# Antibody Fv variants against a Leptospira ASCH domain-containing protein

The target was an ASCH domain-containing protein from Leptospira.

Target sequence (residues cited without a prefix): MKIISFANTSPAFIAKEKSVTRRNWKNDYAKRFKKNELIQGWNRSPRFKGKPIGIIRLIETPYQENTFLMPEDDYAKEGFKYLDQSPHLKTGSYKDKNLKKFFEEWKQSAVLLWVVRFEYVEVFK

Starting Fv (heavy chain H: and light chain L:, each numbered sequentially): VH: QVQLQQSGPRLVRPSQTLSLTCAISGDSVSNDAIFWSWIRQSPSRGLEWLGRTYYTSRWVNDYAVSVKSRITVNPDTSRNQFTLQLNSVTPEDTALYYCARYSHRSADPNAGFAYWGQGTLVTVSS VL: QSALTQPASVSGSPGQSITISCTGTSSSGLIWNLVSWYQQHPDKAPKVLLYEVSRRASGVSSRFSGSKSGNTASLTISGLQAEDQADYHCSSAASQGEQVFGGGTKLTVL

Structure prediction before any mutation:
């Protein structure tokens, strides 16, 4: 089972408020992921003493999209809206950051990323 | 195969509302990979993007600043179509109007504005 | 007036290569890696040629290529053919979320 780490968005993942993530993956790696595949979600990589926080299912095969073209609602689906509403849960580089502003800056950076859309199978305690 | 079929009146009086419909076959208006767009063309302004509607978990609209106070683009999921309404028209709104399908996924072989309606020439005149 | 400027016309002979420019200013807020190019024959809807600067749409000949540098995008047509006689439009996104089209270029094949 492949692993995806959610890092600073882990609180949104645990709350089931995150349903998309964007990755700067190499094409060969990204193409290994398929619609309906089960993926183990982690809060950090195992190397940084992370732990599994749940299981997700991909609702479509990952695809590339320029960040300028991100749907507006992905502000919520990335978990940024939840974290902006729960600032005490912000960690690392997100601490004291306005994530709506970050999302808009990310759109303007106009970079090509792999989009991973998913649904929850299980969230661990 | 994706096809876009336009309909609506070709003559509109000044101050009235211009209304056009774009019927979609071979795709769904609620396809979340797609921006459903209206573009017009005139000799004086060339191609001019007017606005779009698209679905994520909710319907979203984006409009060109030049028409934002007068435009509405509405989806109709039951008929698989979307409409343009442009209020308070003047002779400067005389143009050839297109609906268009914009795919925002980079690896899509039909990305960008790959599908256009046939065009509707709308004249705004007394 | 458009934030994207194209030459009004360009001409070439069969077999030549020609280049059509699409230029903006640094203040226009254009997203240059989203530039696209459209071919339009008389009385027909535009047809996408290129998107994301240089990616060819399905079924588009490799004679069509695209590039960008600074505030300019370019469409190059190699091995010019009579059927290439048409209007050509560039387009890009602007920072406010609008799409912008250039004024168009009429290509004449002599």
């Amino acid at each position: 089972m492949k692993i995806i780490s959610f890092a600073n968005t882990s609180p949104a993942f645990i709350a089931k408020e995150k349903s998309v993530t964007r990755r700067n993956w190499k094409n060969d790696y990204a193409k290994r992921f398929k619609k309906n595949e089960l993926i183990q979600g982690w809060n950090r990589s195992p190397r940084f003493k992370g732990k599994p926080i749940g299981i997700i299912r991909l609702i479509e095969t990952p695809y590339q999209e320029n960040t300028f073209l991100m749907p507006e609602d992905d502000y919520a689906k990335e978990g940024f809206k939840y974290l902006d509403q729960s600032p005490h849960l912000k960690t690392g580089s997100y601490k004291d950051k306005n994530l709506k502003k970050f999302f808009e800056e990310w759109k303007q950076s106009a970079v090509l990323l792999w989009v991973v859309r998913f649904e929850y199978v299980e969230v661990f305690k | 195969q994706v096809q876009l079929q336009q309909s609506g009146p070709r003559l509109v009086r000044p101050s009235q509302t211009l209304s056009l419909t774009c019927a979609i076959s071979g795709d769904s208006v609620s396809n979340d990979a797609i921006f459903w767009s209206w573009i017009r063309q005139s000799p004086s302004r060339g191609l001019e993007w007017l606005g779009r509607t698209y679905y994520t978990s909710r319907w979203v609209n984006d409009y060109a600043v030049s028409v934002k106070s007068r435009i509405t683009v509405n989806p109709d999921t039951s008929r698989n179509q979307f409409t343009l309404q442009l209020n308070s028209v003047t002779p400067e709104d005389t143009a050839l109007y297109y609906c268009a399908r914009y795919s925002h996924r980079s690896a899509d072989p039909n990305a960008g504005f790959a599908y256009w309606g046939q065009g509707t020439l709308v004249t705004v005149s007394s | 007036q458009s934030a994207l400027t194209q030459p009004a016309s360009v001409s070439g002979s069969p077999g030549q290569s020609i280049t059509i420019s699409c230029t903006g200013t640094s203040s226009s807020g254009l997203i240059w890696n989203l530039v696209s190019w459209y071919q339009q024959h008389p009385d027909k809807a535009p047809k996408v040629l290129l998107y994301e600067v240089s990616r060819r749409a399905s079924g588009v000949s490799s004679r069509f290529s695209g590039s960008k540098s600074g505030n300019t995008a370019s469409l190059t047509i190699s091995g010019l053919q009579a059927e290439d006689q048409a209007d050509y439009h560039c387009s890009s996104a602007a920072s406010q979320g609008e799409q912008v089209f250039g004024g168009g270029t009429k290509l004449t094949v002599l």

All structures and effects described here were predicted by a model rather than measured, and may not reflect real binding.

Design 1. L:I31P was made in the starting Fv, which served as the first reference. The isoleucine, in CDR-L1, rested against target residue F68. In this binder, the change left predicted binding about the same, and it was not kept. Proline still lay against F68, suggesting that another nonpolar side chain could serve here. The salt bridge from H:R58 to E72 and the backbone hydrogen bond from L:S95 to Q108 disappeared, but so did a close approach between the positive charges of H:R105 and R117.

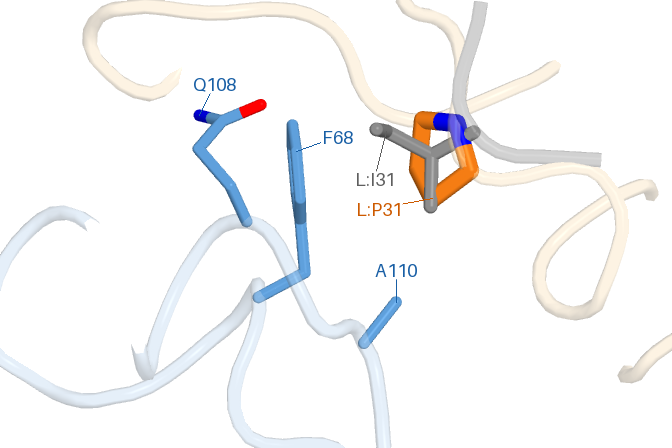
L:I31P is shown with the old side chain in gray, the new one in orange, and target residues F68, Q108 and A110 in blue. Each close-up shows one of several predicted models, with close polar atoms joined by dashes; the description keeps to bonds found in a majority of the models.

Design 2. H:R105M+L:S95T replaced a CDR-H3 arginine that formed a salt bridge with E60 and leaned on Y63, along with the CDR-L3 serine whose backbone bonded to Q108. As a result, predicted affinity decreased sharply, and the reference stayed. Neither new residue could be placed reliably. Methionine has no charge to offer E60, which was a plausible cause, although the two changes were not separated.

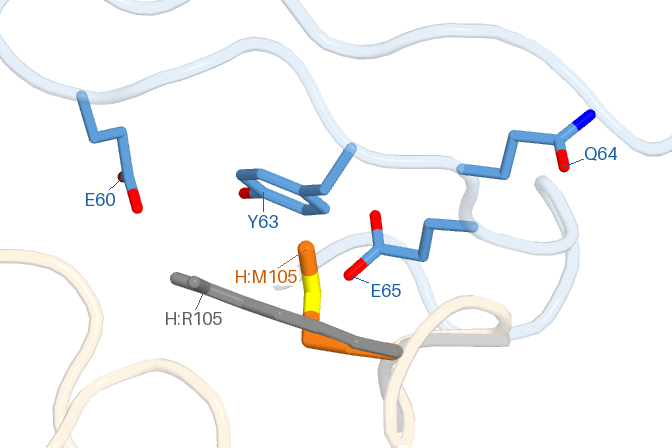
H:R105M is laid onto the earlier design's pose beside target residues E60, Y63, Q64 and E65.

Design 3. H:H104R+L:Q99V changed a CDR-H3 histidine that hydrogen-bonded to E65 and touched L69, and a CDR-L3 glutamine with no lasting target contact. The pair pushed modelled binding strongly upward and became the reference. H:R104 formed a salt bridge with E65, bonded to the L69 backbone and lay along L69 and P71, while L:V99 stayed off the interface. H:R58 lost its bridge to E72, and H:R105 was no longer close to R117. The arginine's charge and reach seemed the likelier explanation, but neither change was tested alone.

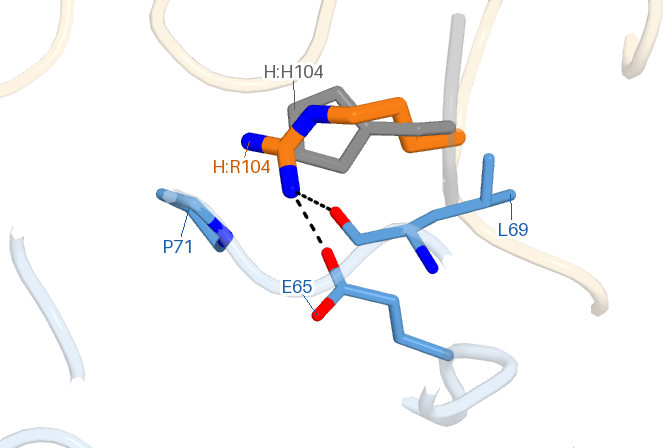
H:H104R is shown with target residues E65, L69 and P71.

Design 4. H:R105L put leucine in place of the arginine that contacted E60 and Y63. With this change, predicted binding was severely compromised, and the arginine was retained. The model gave no dependable position for the leucine. As a lone change, it showed that this position mattered, probably because a short nonpolar side chain cannot pair with E60.

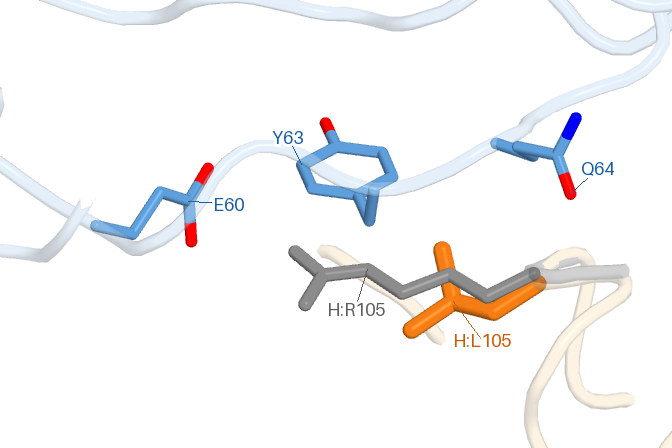
H:R105L is shown with target residues E60, Y63 and Q64.

Design 5. H:R105S exchanged the same partner of E60 and Y63 for a small polar residue. The variant was expected to bind far more weakly than the reference and was set aside. Its placement was again uncertain. Polarity alone apparently could not replace the length and positive charge of arginine.

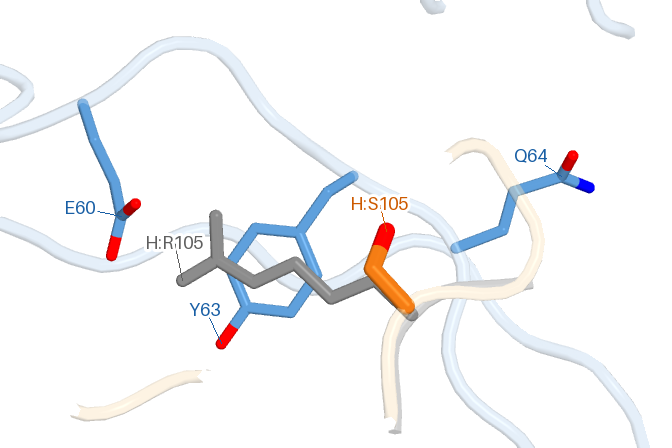
H:R105S is laid onto the earlier design's pose beside target residues E60, Y63 and Q64.

Design 6. L:L34P+L:G97R altered a CDR-L1 leucine nestled against N66, F68 and L69, and a CDR-L3 glycine that grazed F68. The pair appeared to impair modelled binding greatly and was dropped. Proline lost L69, and the arginine found no stable partner. Nearby, L:I31 left F68, and the hydrogen bonds from L:N33 to A110 and L:S95 to Q108 broke. New contacts, from L:N33 to F68 and from L:E52 to N66 and L112, evidently did not compensate. Adding proline or removing glycine restricts a backbone, so either could have unsettled these loops.

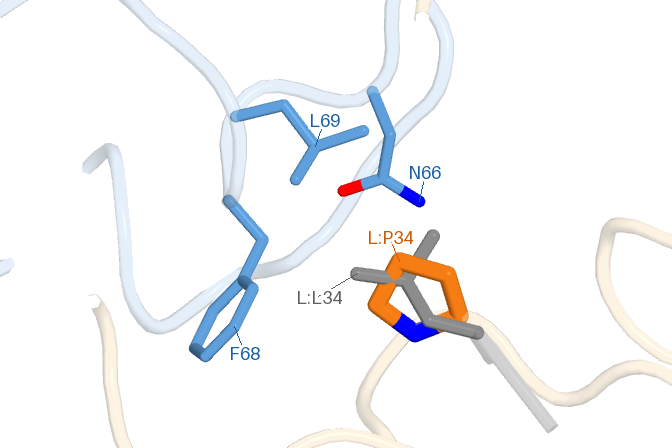
L:L34P is shown with target residues N66, F68 and L69.

Design 7. L:L34I+L:S95E changed the leucine touching N66, F68 and L69 and the serine bonded to Q108. In this binder, the pair reduced predicted binding greatly, and neither was kept. Isoleucine reached only F68, whereas glutamate preserved the backbone bond and added packing against Q108. This suggested that isoleucine, which branches closer to the backbone, fitted the patch poorly, although a cost from the added negative charge could not be excluded.

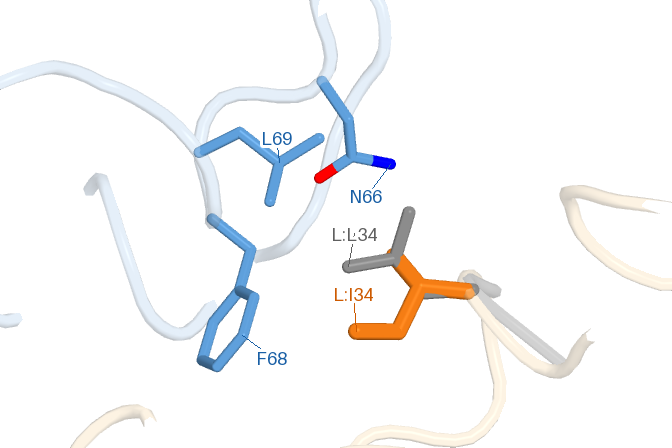
L:L34I is shown with target residues N66, F68 and L69.

Design 8. H:Y102F+L:I31V trimmed a CDR-H3 tyrosine that only brushed L69 in the reference, and the isoleucine resting on F68. Computed affinity roughly held, and the reference was unchanged. Both new residues kept those contacts, and H:R58 regained its bridge to E72. The missing hydroxyl and methyl groups seemed to contribute little.

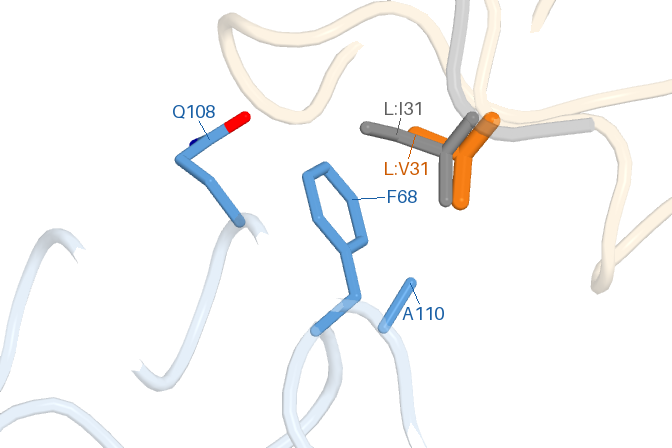
L:I31V is shown with target residues F68, Q108 and A110.

Design 9. H:R58S+H:Y102R replaced a CDR-H2 arginine salt-bridged to D73 and the tyrosine at the edge of L69. Together they pushed predicted binding downward and were not kept. Serine hardly reached D73, and H:R102 remained marginal to L69. H:R104 lost its hydrogen bond and packing with L69 and came near the like charge of R117. The lost salt bridge, the disturbance in CDR-H3, or both could have been responsible.

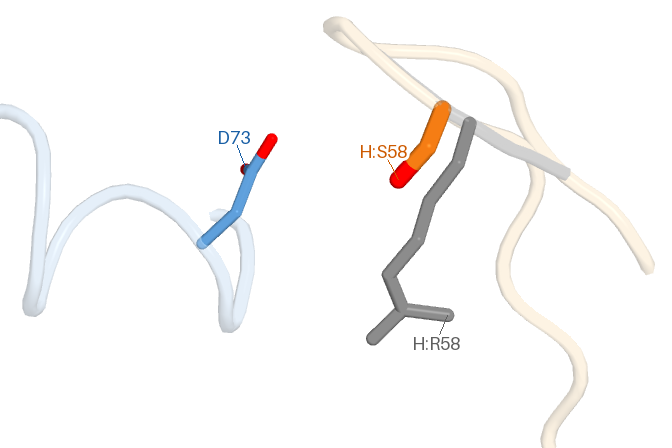
H:R58S is shown with target residue D73.

Design 10. L:N33L changed a CDR-L1 asparagine that hydrogen-bonded to the backbone of A110. With leucine there, binding was predicted to be compromised, so the asparagine stayed. Leucine touched A110 without bonding to it, and H:R58 picked up E72 again. Nonpolar contact was apparently a poor substitute for satisfying a polar backbone group.

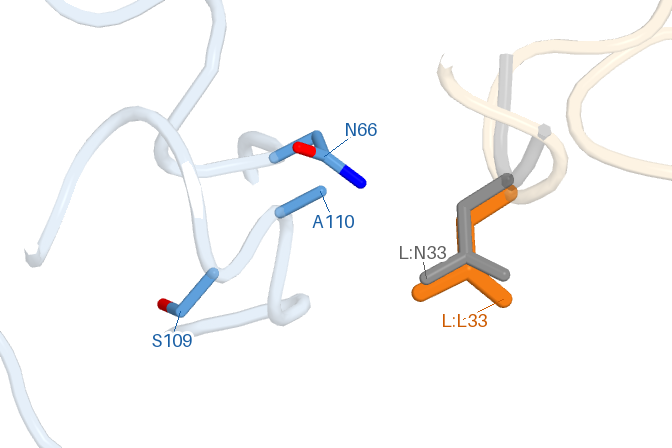
L:N33L is shown with target residues N66, S109 and A110.

Design 11. H:R58K+H:R105M replaced two arginines, the first paired with D73 and the second contacting E60 and Y63. The variant was expected to bind much more weakly than the reference and was discarded. Methionine still lay against Y63 but made no bridge to E60, and lysine scarcely met D73 despite its charge. H:R104 also drew close to R117. Losing both salt bridges probably explained the drop, in line with the other replacements of H:R105.

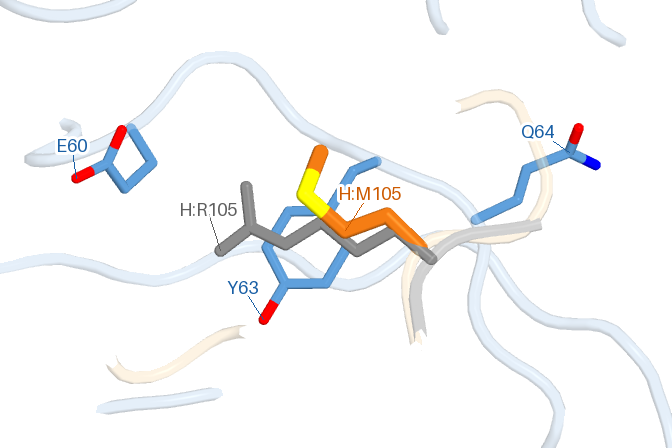
H:R105M is shown with target residues E60, Y63 and Q64.

Design 12. H:Y102R+L:A94T changed the tyrosine that brushed L69 and a CDR-L3 alanine that grazed F68. The pair appeared to have little effect on modelled binding, and the reference stood. Both contacts remained slight. Because H:Y102R was tolerated here, H:R58S became the more likely cause of the decline in design 9.

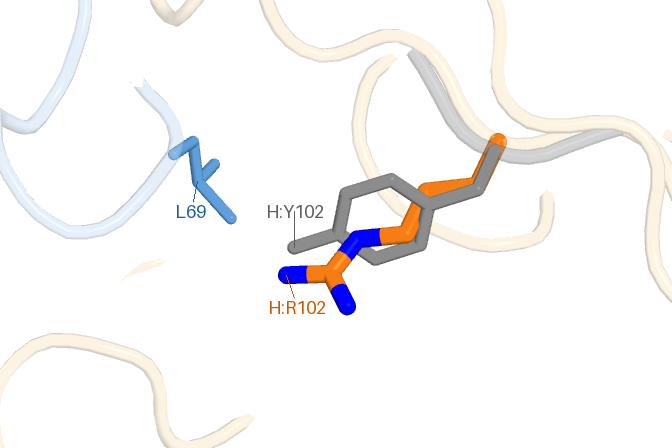
H:Y102R is shown with target residue L69.

Design 13. H:F35Q replaced a CDR-H1 phenylalanine in glancing contact with L69. In this binder, the change did not appreciably alter predicted binding and was not adopted. Glutamine made no persistent target contact, so the ring had probably added little to the interface.

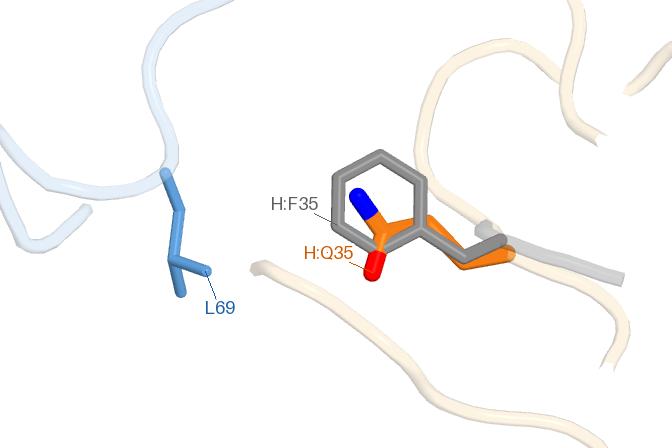
H:F35Q is shown with target residue L69.

Design 14. H:D32T+H:V60K changed a CDR-H1 aspartate and a CDR-H2 valine, neither in steady contact with the target. As a result, predicted affinity increased, and this design became the reference. Lysine lay against E72 and formed salt bridges with both E72 and D73. Threonine remained off the interface, and H:R104 lost its contact with P71. A long, positive side chain reaching the acidic pair was the likely benefit, though a contribution from H:D32T could not be ruled out.

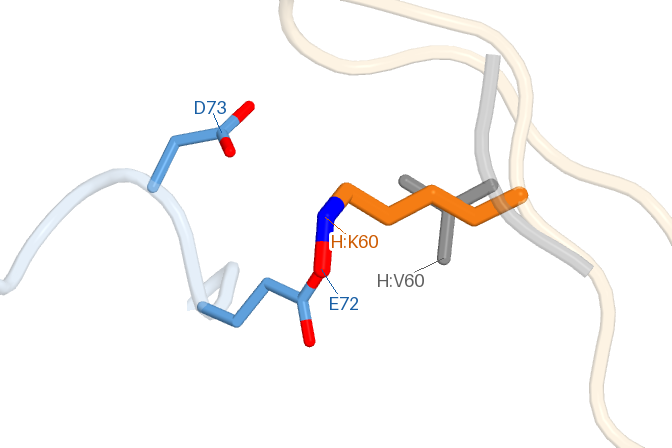
H:V60K is shown with target residues E72 and D73.

Design 15. H:K60Y+L:L34Y put tyrosines in place of the lysine bridging E72 and D73 and the leucine touching N66, F68 and L69. The changes pushed computed binding steeply downward and were not kept. H:Y60 touched and hydrogen-bonded to D73 but made neither salt bridge, while L:Y34 lost F68. Both the missing charge and the poorer fit of a bulky ring at L:34 may have contributed.

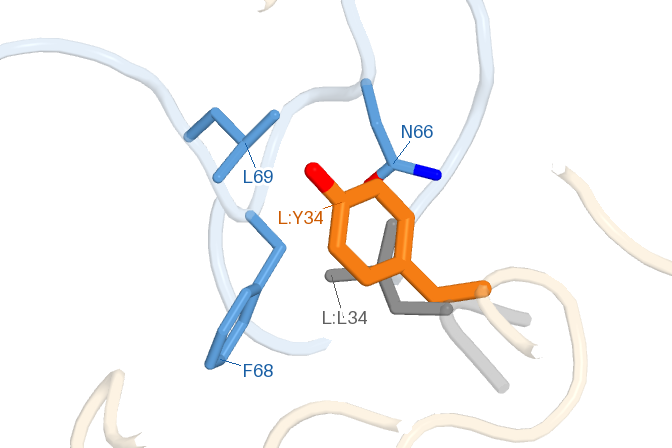
L:L34Y is shown with target residues N66, F68 and L69.

Design 16. H:A107T enlarged a CDR-H3 alanine that only just reached Q64. The variant was expected to bind more tightly than the reference and replaced it. Threonine hydrogen-bonded to the Q64 backbone and sat against Q64 and W114. Its combination of a hydroxyl and a methyl group probably suited a site with a polar backbone beside an aromatic ring.

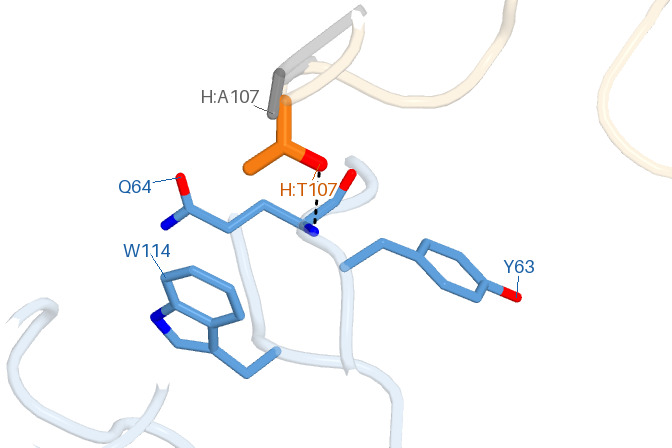
H:A107T is shown with target residues Y63, Q64 and W114.

Design 16 was the best overall, with predicted binding far better than that of the starting Fv and a confidently modelled interface. It carried H:D32T+H:V60K+H:H104R+H:A107T+L:Q99V.

Final sequence: VH: QVQLQQSGPRLVRPSQTLSLTCAISGDSVSNTAIFWSWIRQSPSRGLEWLGRTYYTSRWKNDYAVSVKSRITVNPDTSRNQFTLQLNSVTPEDTALYYCARYSRRSTDPNAGFAYWGQGTLVTVSS VL: QSALTQPASVSGSPGQSITISCTGTSSSGLIWNLVSWYQQHPDKAPKVLLYEVSRRASGVSSRFSGSKSGNTASLTISGLQAEDQADYHCSSAASQGEVVFGGGTKLTVL

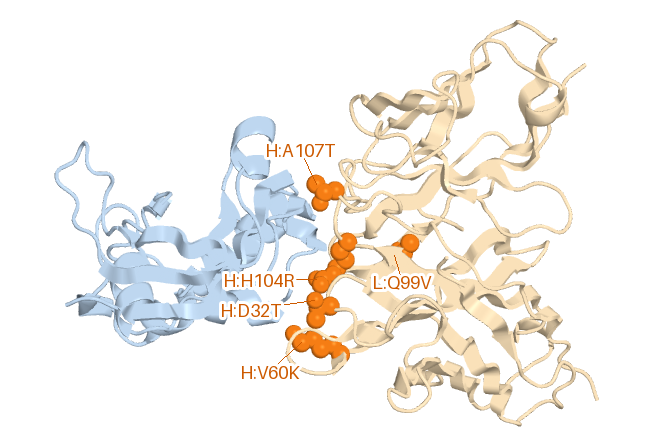
The final complex is shown with the target in pale blue, the binder in pale orange, and side chains that differ from the start as orange spheres.

The predictions favored long, positive side chains facing the target's acidic residues. The clearest case was arginine at H:105, against E60 and Y63. Lysine at H:60, bridging E72 and D73, and arginine at H:104 also belonged to improved designs, although each arrived with a second change. H:R104 initially paired with E65, but in the final model its contacts were with L69. H:R58 seemed worth keeping, even though it was not among the main final contacts.

Around F68 and L69, the predictions favored nonpolar packing, with leucine at L:34 supported by L:I31 and L:A93. Where the target's backbone was available, they favored small hydrogen-bonding side chains: asparagine at L:33 for A110 and threonine at H:107 for Q64. Hydrogen bonds from H:T56 and H:S57 to D73, and from the backbones of H:S106 to Q64 and L:S95 to Q108, completed the interface.

Positions H:35, H:102, L:31 and L:94 tolerated replacements without a predicted gain. The predictions argued against uncharged residues at H:105 and leucine at L:33. On the less direct evidence of paired changes, they also argued against proline, isoleucine or tyrosine at L:34, and against giving up the positive charges facing E72 and D73.